Minibinder variants against SarZ

An arginine on a helix of the target, the HTH-type transcriptional regulator SarZ, meets the first helix of a 72-residue minibinder, whose third helix lies across the neighboring surface. All structures and outcomes here are computed, not measured.

Target sequence: MTLDEMLAYRVAMLSGNLSESLYSVYAPYDLTMPQWRIMATLGTLQNKESNKESKKDCIVSMTAKQLVKATRLDKVTVTRALQQMERHRLIDKRQDTSDGRAVNVSLSITGQNVYLKILPNVIRWQEEKLASITDSEYQIFLKVIDKLTS

Starting binder: SEAEIGRAIIRIIIGILQKWMFQGGGPSLEALEAMRKIIEEALEKYKDPSNQRTLRQLLSLVNDAIEEKKNQ

In silico complex, binder last:
């Protein structure tokens, strides 16, 4: 078995290549990779929770623990990224009404606006990455990823 | 081909949205609602699955921007 036949190596190389390519998309907004991942997680979950285009008045928030799990970043990295994002007014923090020690994080108005500025560039980036890949290939790829991460 | 025309239309839409979102203050609600209609019409016309996927992402972006504008 060569290194190229090792599944974990092939996935790590793909992930690294995609992450490096995406950096140019959010770097102009002075975001680090952890900050972008948190912003995208919060922005993407807000869209998903709206259940179609007709209703979006619900604000989605996550605790730091949930962000650690969702972003696959360690706790120290998430904590530092949240502190920087808060300093730049990109997030809002609110105490959980059911647990006074839990802090819920959401995108601020400024953070949502930055996310919306970056998002068309991300869509273009992904369109370009998938240009030589059929939709059928992409859907199979996503199914395999889901099986391997379950 | 229709797929190639749809891809060109998508690139034009992306370019407009990139410019609109970069501007201070962003696009007006009227401009966003007009763009939503354009994207919805493109979804009815350009049926290639790759174009459909990208058009749905663009529609979601525009819907998010509309909701953000209503909250200002």
């Amino acid at each position: 078995m060569t290194l190229d036949e090792m599944l974990a190596y092939r996935v790590a190389m793909l992930s690294g290549n995609l992450s490096e390519s995406l950096y140019s998309v959010y770097a102009p907004y002075d975001l680090t990779m952890p900050q972008w991942r948190i912003m995208a997680t919060l922005g993407t979950l807000q869209n998903k929770e709206s259940n179609k285009e007709s209703k979006k008045d619900c604000i989605v928030s996550m605790t730091a623990k949930q962000l650690v799990k969702a972003t696959r970043l360690d706790k120290v990295t998430v904590t530092r990224a949240l502190q920087q994002m808060e300093r730049h007014r990109l997030i809002d923090k609110r105490q959980d009404t059911s647990d006074g020690r839990a802090v819920n994080v959401s995108l601020s108005i400024t953070g949502q606006n930055v996310y919306l500025k970056i998002l068309p560039n991300v869509i273009r980036w992904q369109e370009e990455k998938l240009a030589s890949i059929t939709d059928s290939e992409y859907q199979i790829f996503l199914k395999v990823i889901d099986k391997l991460t379950s | 081909s229709e797929a190639e025309i749809g891809r060109a239309i998508i690139r034009i839409i992306i370019g407009i949205l990139q410019k609109w979102m970069f501007q201070g203050g962003g696009p007006s609600l009227e401009a966003l609602e007009a763009m939503r209609k354009i994207i919805e019409e493109a979804l009815e016309k350009y049926k290639d699955p790759s174009n459909q996927r990208t058009l749905r992402q663009l529609l979601s972006l525009v819907n998010d921007a509309i909701e953000e504008k209503k909250n200002q």

Each binder mutant is built on and compared with the best design so far, called the template.

R7H replaces a helix 1 arginine that only grazes the target's Glu127. With R7H introduced, predicted affinity falls, and the template stays. The histidine hydrogen-bonds to Glu127, but the target's Asp135 loses its salt bridge to binder Arg53 and lies near binder Asp48, which may outweigh that gain.

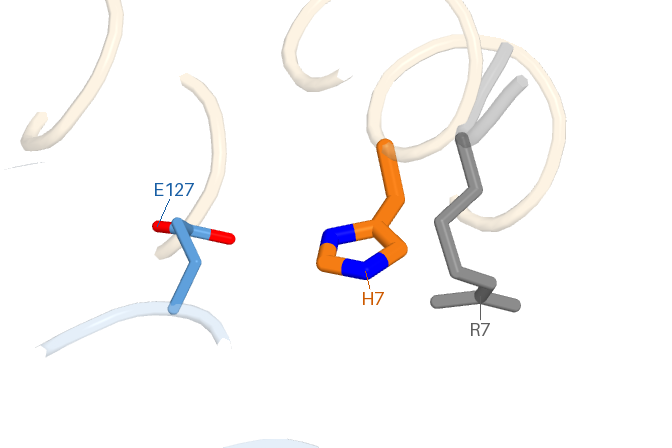
R7H beside Glu127, with the old side chain gray, the new one orange and the target blue. In every panel, a dashed line is a polar contact in that particular model; the text goes by what most predictions agree on, which may be fewer bonds.

D64F replaces a helix 3 aspartate resting against the target's Asn47. Carrying D64F, the binder is predicted to bind far worse, and the change is dropped. No reliable pose emerges, so contacts cannot explain the loss.

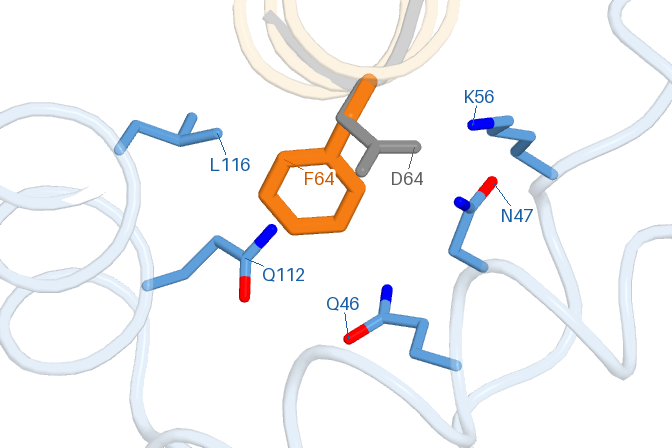
D64F laid onto the template's pose, near target Asn47, Gln112 and Leu116.

Q57K/S60R alters a glutamine touching the target's Ile123 and a serine hydrogen-bonded to its Asn47. The computed verdict is strongly unfavorable, and the template stands. The binder's placement becomes uncertain. Long cationic side chains may fit poorly here, though neither change is isolated.

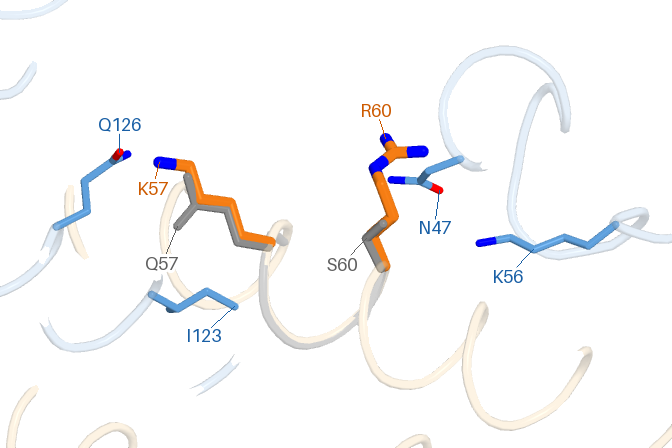
Q57K/S60R laid onto the template's pose, near target Asn47, Lys56 and Ile123.

R53E/L61V changes an arginine that pairs with target Asp135 and leans on Tyr138, plus a leucine against target Leu119 and Pro120. Put simply, the pair makes the modelled binder stick far less tightly, and it is dropped. No dependable complex is found. Glutamate could repel Asp135, and the shorter valine could leave a gap.

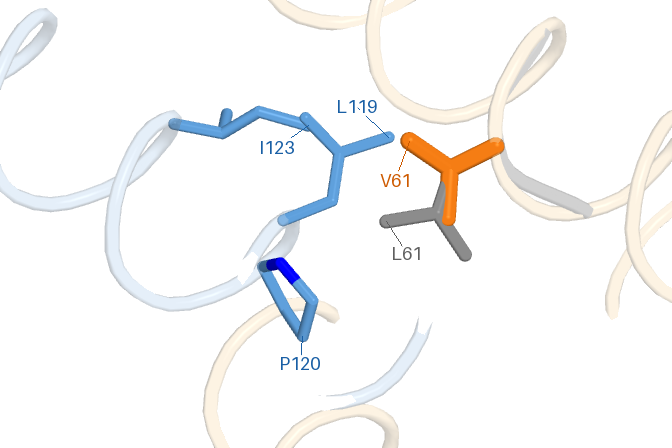
L61V laid onto the template's pose, near target Leu119, Pro120 and Ile123.

D64Y/N71H replaces the aspartate beside target Asn47 and an asparagine with no steady partner. This mutant is expected to bind better and becomes the template. Tyr64 spreads across the target's Gln46, Asn47, Ser50, Tyr115 and Leu116, while His71 reaches its Asp57. Binder Ser60 also gains hydrogen bonding to target Asn51. Broader packing plausibly helps, but the credit cannot be divided.

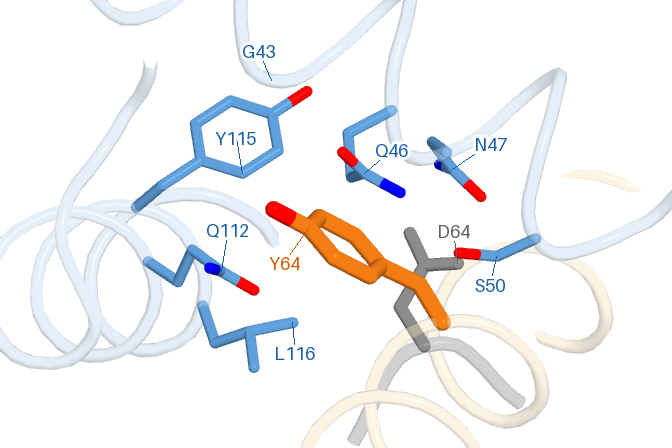
D64Y among target Gln46, Asn47, Ser50, Tyr115 and Leu116.

I14F/H71F changes an isoleucine against target Arg124 and the histidine against target Asp57. The pair is strongly unfavorable for predicted binding and is set aside. The pose is unresolved. A rigid ring may crowd position 14, or phenylalanine may suit the acidic Asp57 poorly.

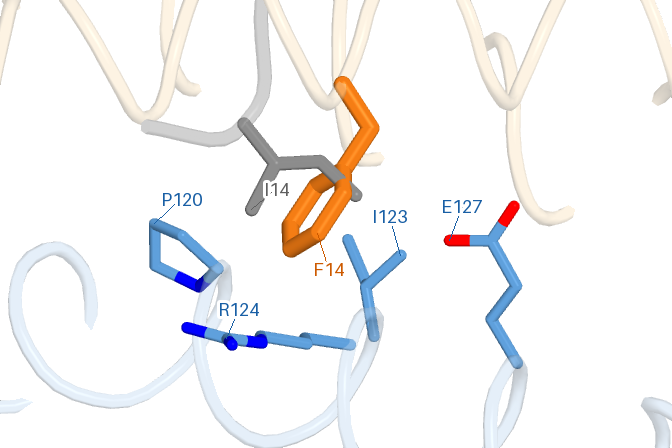
I14F near target Pro120, Ile123, Arg124 and Glu127.

L61Y/Y64F enlarges the leucine on target Leu119 and Pro120 and removes the hydroxyl from the ring by target Asn47 and Tyr115. With both introduced, computed affinity falls, and the template stays. Tyr61 keeps the leucine's partners and hydrogen-bonds to the backbone of target Leu116, while Phe64 loses target Ser50. Binder Gln18 and Met21 lose some packing, suggesting that the added bulk displaces helix 1.

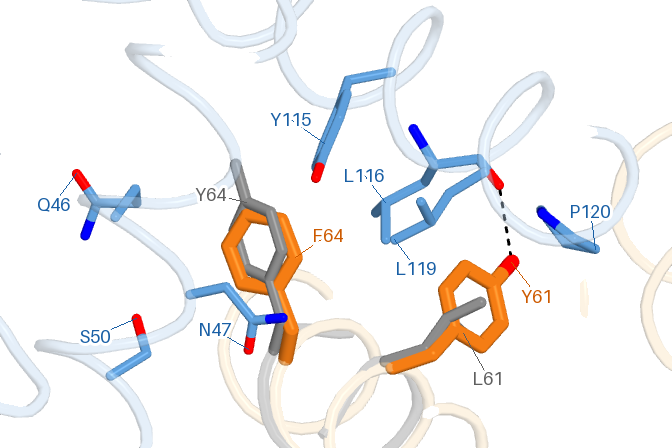
L61Y/Y64F with target Asn47, Tyr115, Leu116, Leu119 and Pro120.

T54N/Y64Q changes a threonine that just brushes target Ile123 and Glu127, along with the same broadly packed tyrosine. Carrying these, the binder is predicted to bind far worse, and neither is kept. There is no trustworthy pose to inspect, but losing the ring's flat surface is a plausible cause.

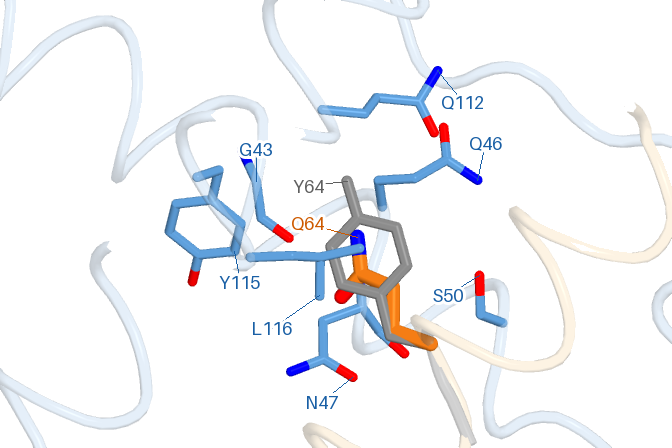
Y64Q laid onto the template's pose, near target Asn47, Tyr115 and Leu116.

A65M/E68Y replaces an alanine touching target Leu116 and a glutamate touching target Gln112 and Leu116. The predicted verdict is favorable, and this becomes the template. Met65 stays on Leu116, while Tyr68 covers the target's Ile109, Gln112, Asn113 and Leu116 and hydrogen-bonds to Asn113. A ring probably suits this partly hydrophobic patch better than a carboxylate, although the methionine may contribute.

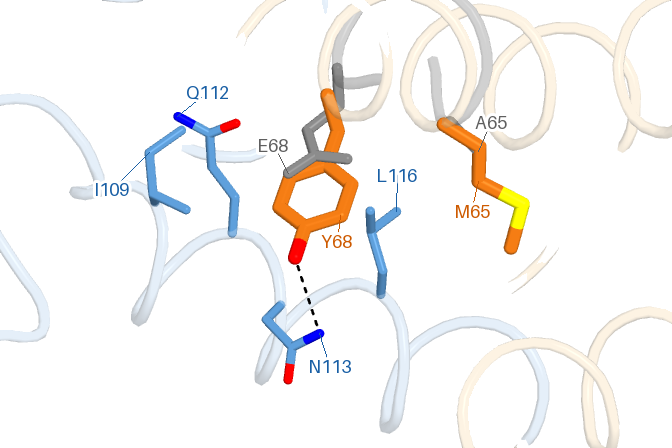
A65M/E68Y with target Ile109, Gln112, Asn113 and Leu116.

Y68F removes the hydroxyl from the tyrosine bonded to target Asn113. Put simply, it makes the modelled binder stick more tightly, and it is carried forward. Phe68 packs against the same residues without the hydrogen bond. That bond perhaps never repays the cost of taking the hydroxyl out of water.

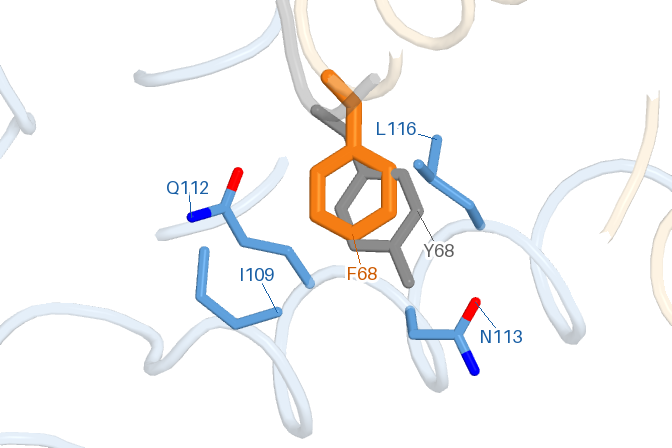
Y68F with target Ile109, Gln112, Asn113 and Leu116.

L17I/Y64F changes a leucine on target Pro120 and the tyrosine, which now also hydrogen-bonds to target Gln112. This mutant is expected to bind about equally, so the template stays. Ile17 still meets Pro120, and Phe64 keeps the tyrosine's partners except Gln112. The hydroxyl seems dispensable in this background, which leaves the earlier D64F result unexplained.

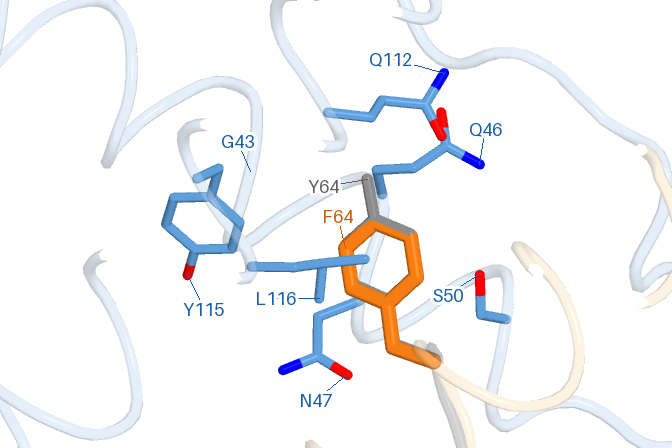
Y64F among target Asn47, Ser50, Gln112, Tyr115 and Leu116.

R53M replaces the arginine that contacts target Asp135 and Tyr138. R53M is strongly unfavorable for computed binding and is discarded. Methionine still lies against Tyr138 but cannot form the salt bridge, so the positive charge appears to be what matters.

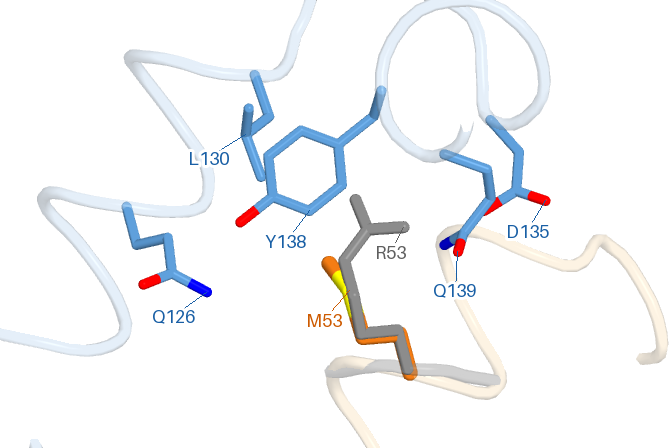
R53M near target Leu130, Asp135 and Tyr138.

M65I puts a branched side chain in place of the methionine on target Leu116. With M65I introduced, predicted affinity holds steady, and the template keeps methionine. Isoleucine also touches Leu116, suggesting that either hydrophobic shape serves.

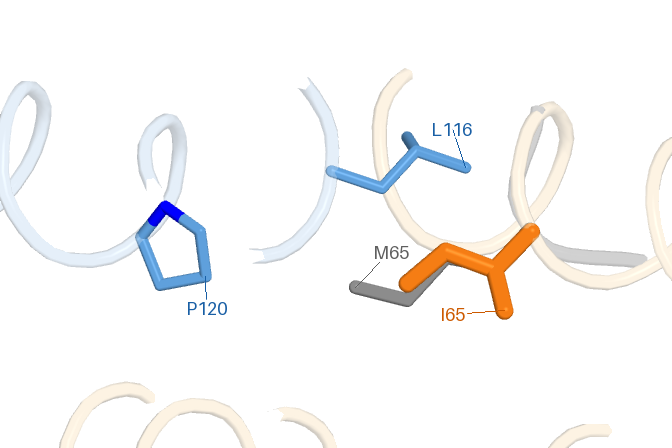
M65I beside target Leu116 and Pro120.

R11H/F68Y changes an arginine that has a salt bridge to target Glu127 and a backbone hydrogen bond with target Arg124, and restores the hydroxyl near target Asn113. Carrying both, the binder is predicted to bind far worse, and the template stands. His11 hydrogen-bonds to Arg124 but loses Glu127. Tyr68 loses Asn113, and helix 3 gives up contacts at target Ser50 and Asn51. Tyrosine already ranks below phenylalanine here, so the histidine is probably not solely responsible.

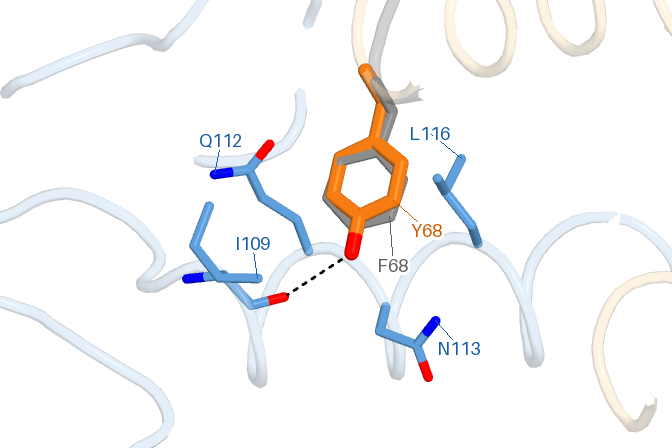
F68Y with target Ile109, Gln112, Asn113 and Leu116.

L61Y/M65E replaces the leucine on target Leu119 and Pro120 and the methionine on target Leu116. The modelled verdict is strongly unfavorable, and both are dropped. No convincing pose remains. Bulk at position 61 and a charge against the hydrophobic Leu116 could each be costly.

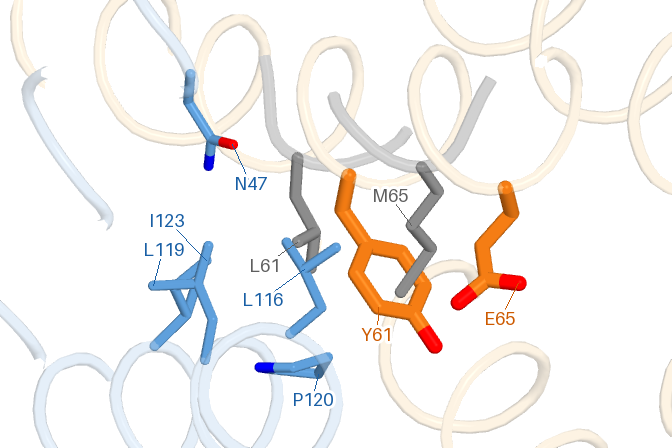
L61Y/M65E near target Leu116, Leu119 and Pro120.

R11L removes the arginine that pairs with target Glu127 but sits near the like-charged target Arg124. Put simply, the binder is expected to stick just as before, and the template is unchanged. Leu11 keeps the backbone hydrogen bond, and binder Arg7 takes over the salt bridge. That handover, with less repulsion, may offset the loss, though the same handover does not rescue R11H/F68Y.

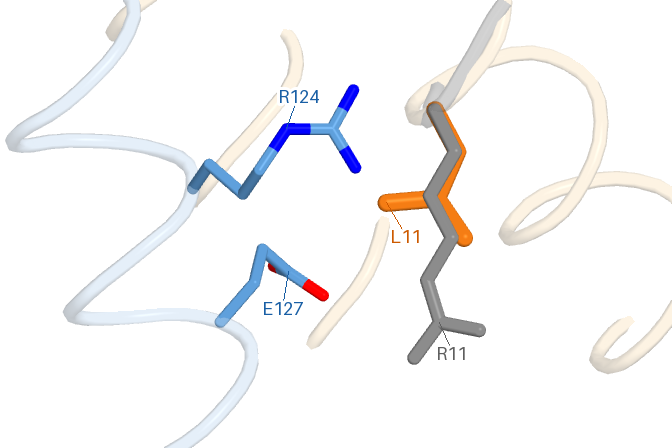
R11L beside target Arg124 and Glu127.

The best design carries D64Y/A65M/E68F/N71H. It is predicted to bind far better than the start, with a confidently modelled interface.

Final binder: SEAEIGRAIIRIIIGILQKWMFQGGGPSLEALEAMRKIIEEALEKYKDPSNQRTLRQLLSLVNYMIEFKKHQ

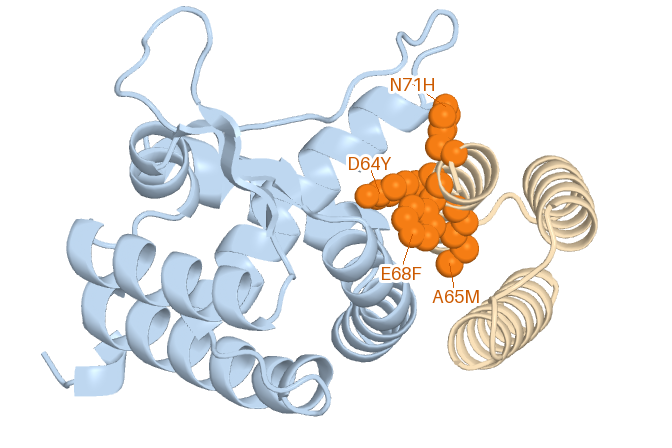
The final complex, with the target pale blue, the binder pale orange and side chains that differ from the start as orange spheres.

The predictions favor a binder whose helix 3 wraps the target's Leu116 region in aromatic and hydrophobic side chains. Binder position 68 does best with phenylalanine, and position 65 accepts methionine or isoleucine. Position 64 favors tyrosine, introduced together with His71, while phenylalanine there matches it only in a later background. The same helix should keep Arg53 against target Asp135, Leu61 against target Leu119 and Pro120, and the small, polar Ser60 near target Asn47 and Asn51. On helix 1, leucine is tolerated at position 11 and isoleucine appears acceptable at 17.

The clearest thing to avoid is losing the positive charge at position 53, and histidine at 7 is also disfavored. Evidence from paired changes, which is less certain, argues against rings at 14 or 61, valine at 61, positive charges at 57 and 60, glutamine at 64 and an acid at 65.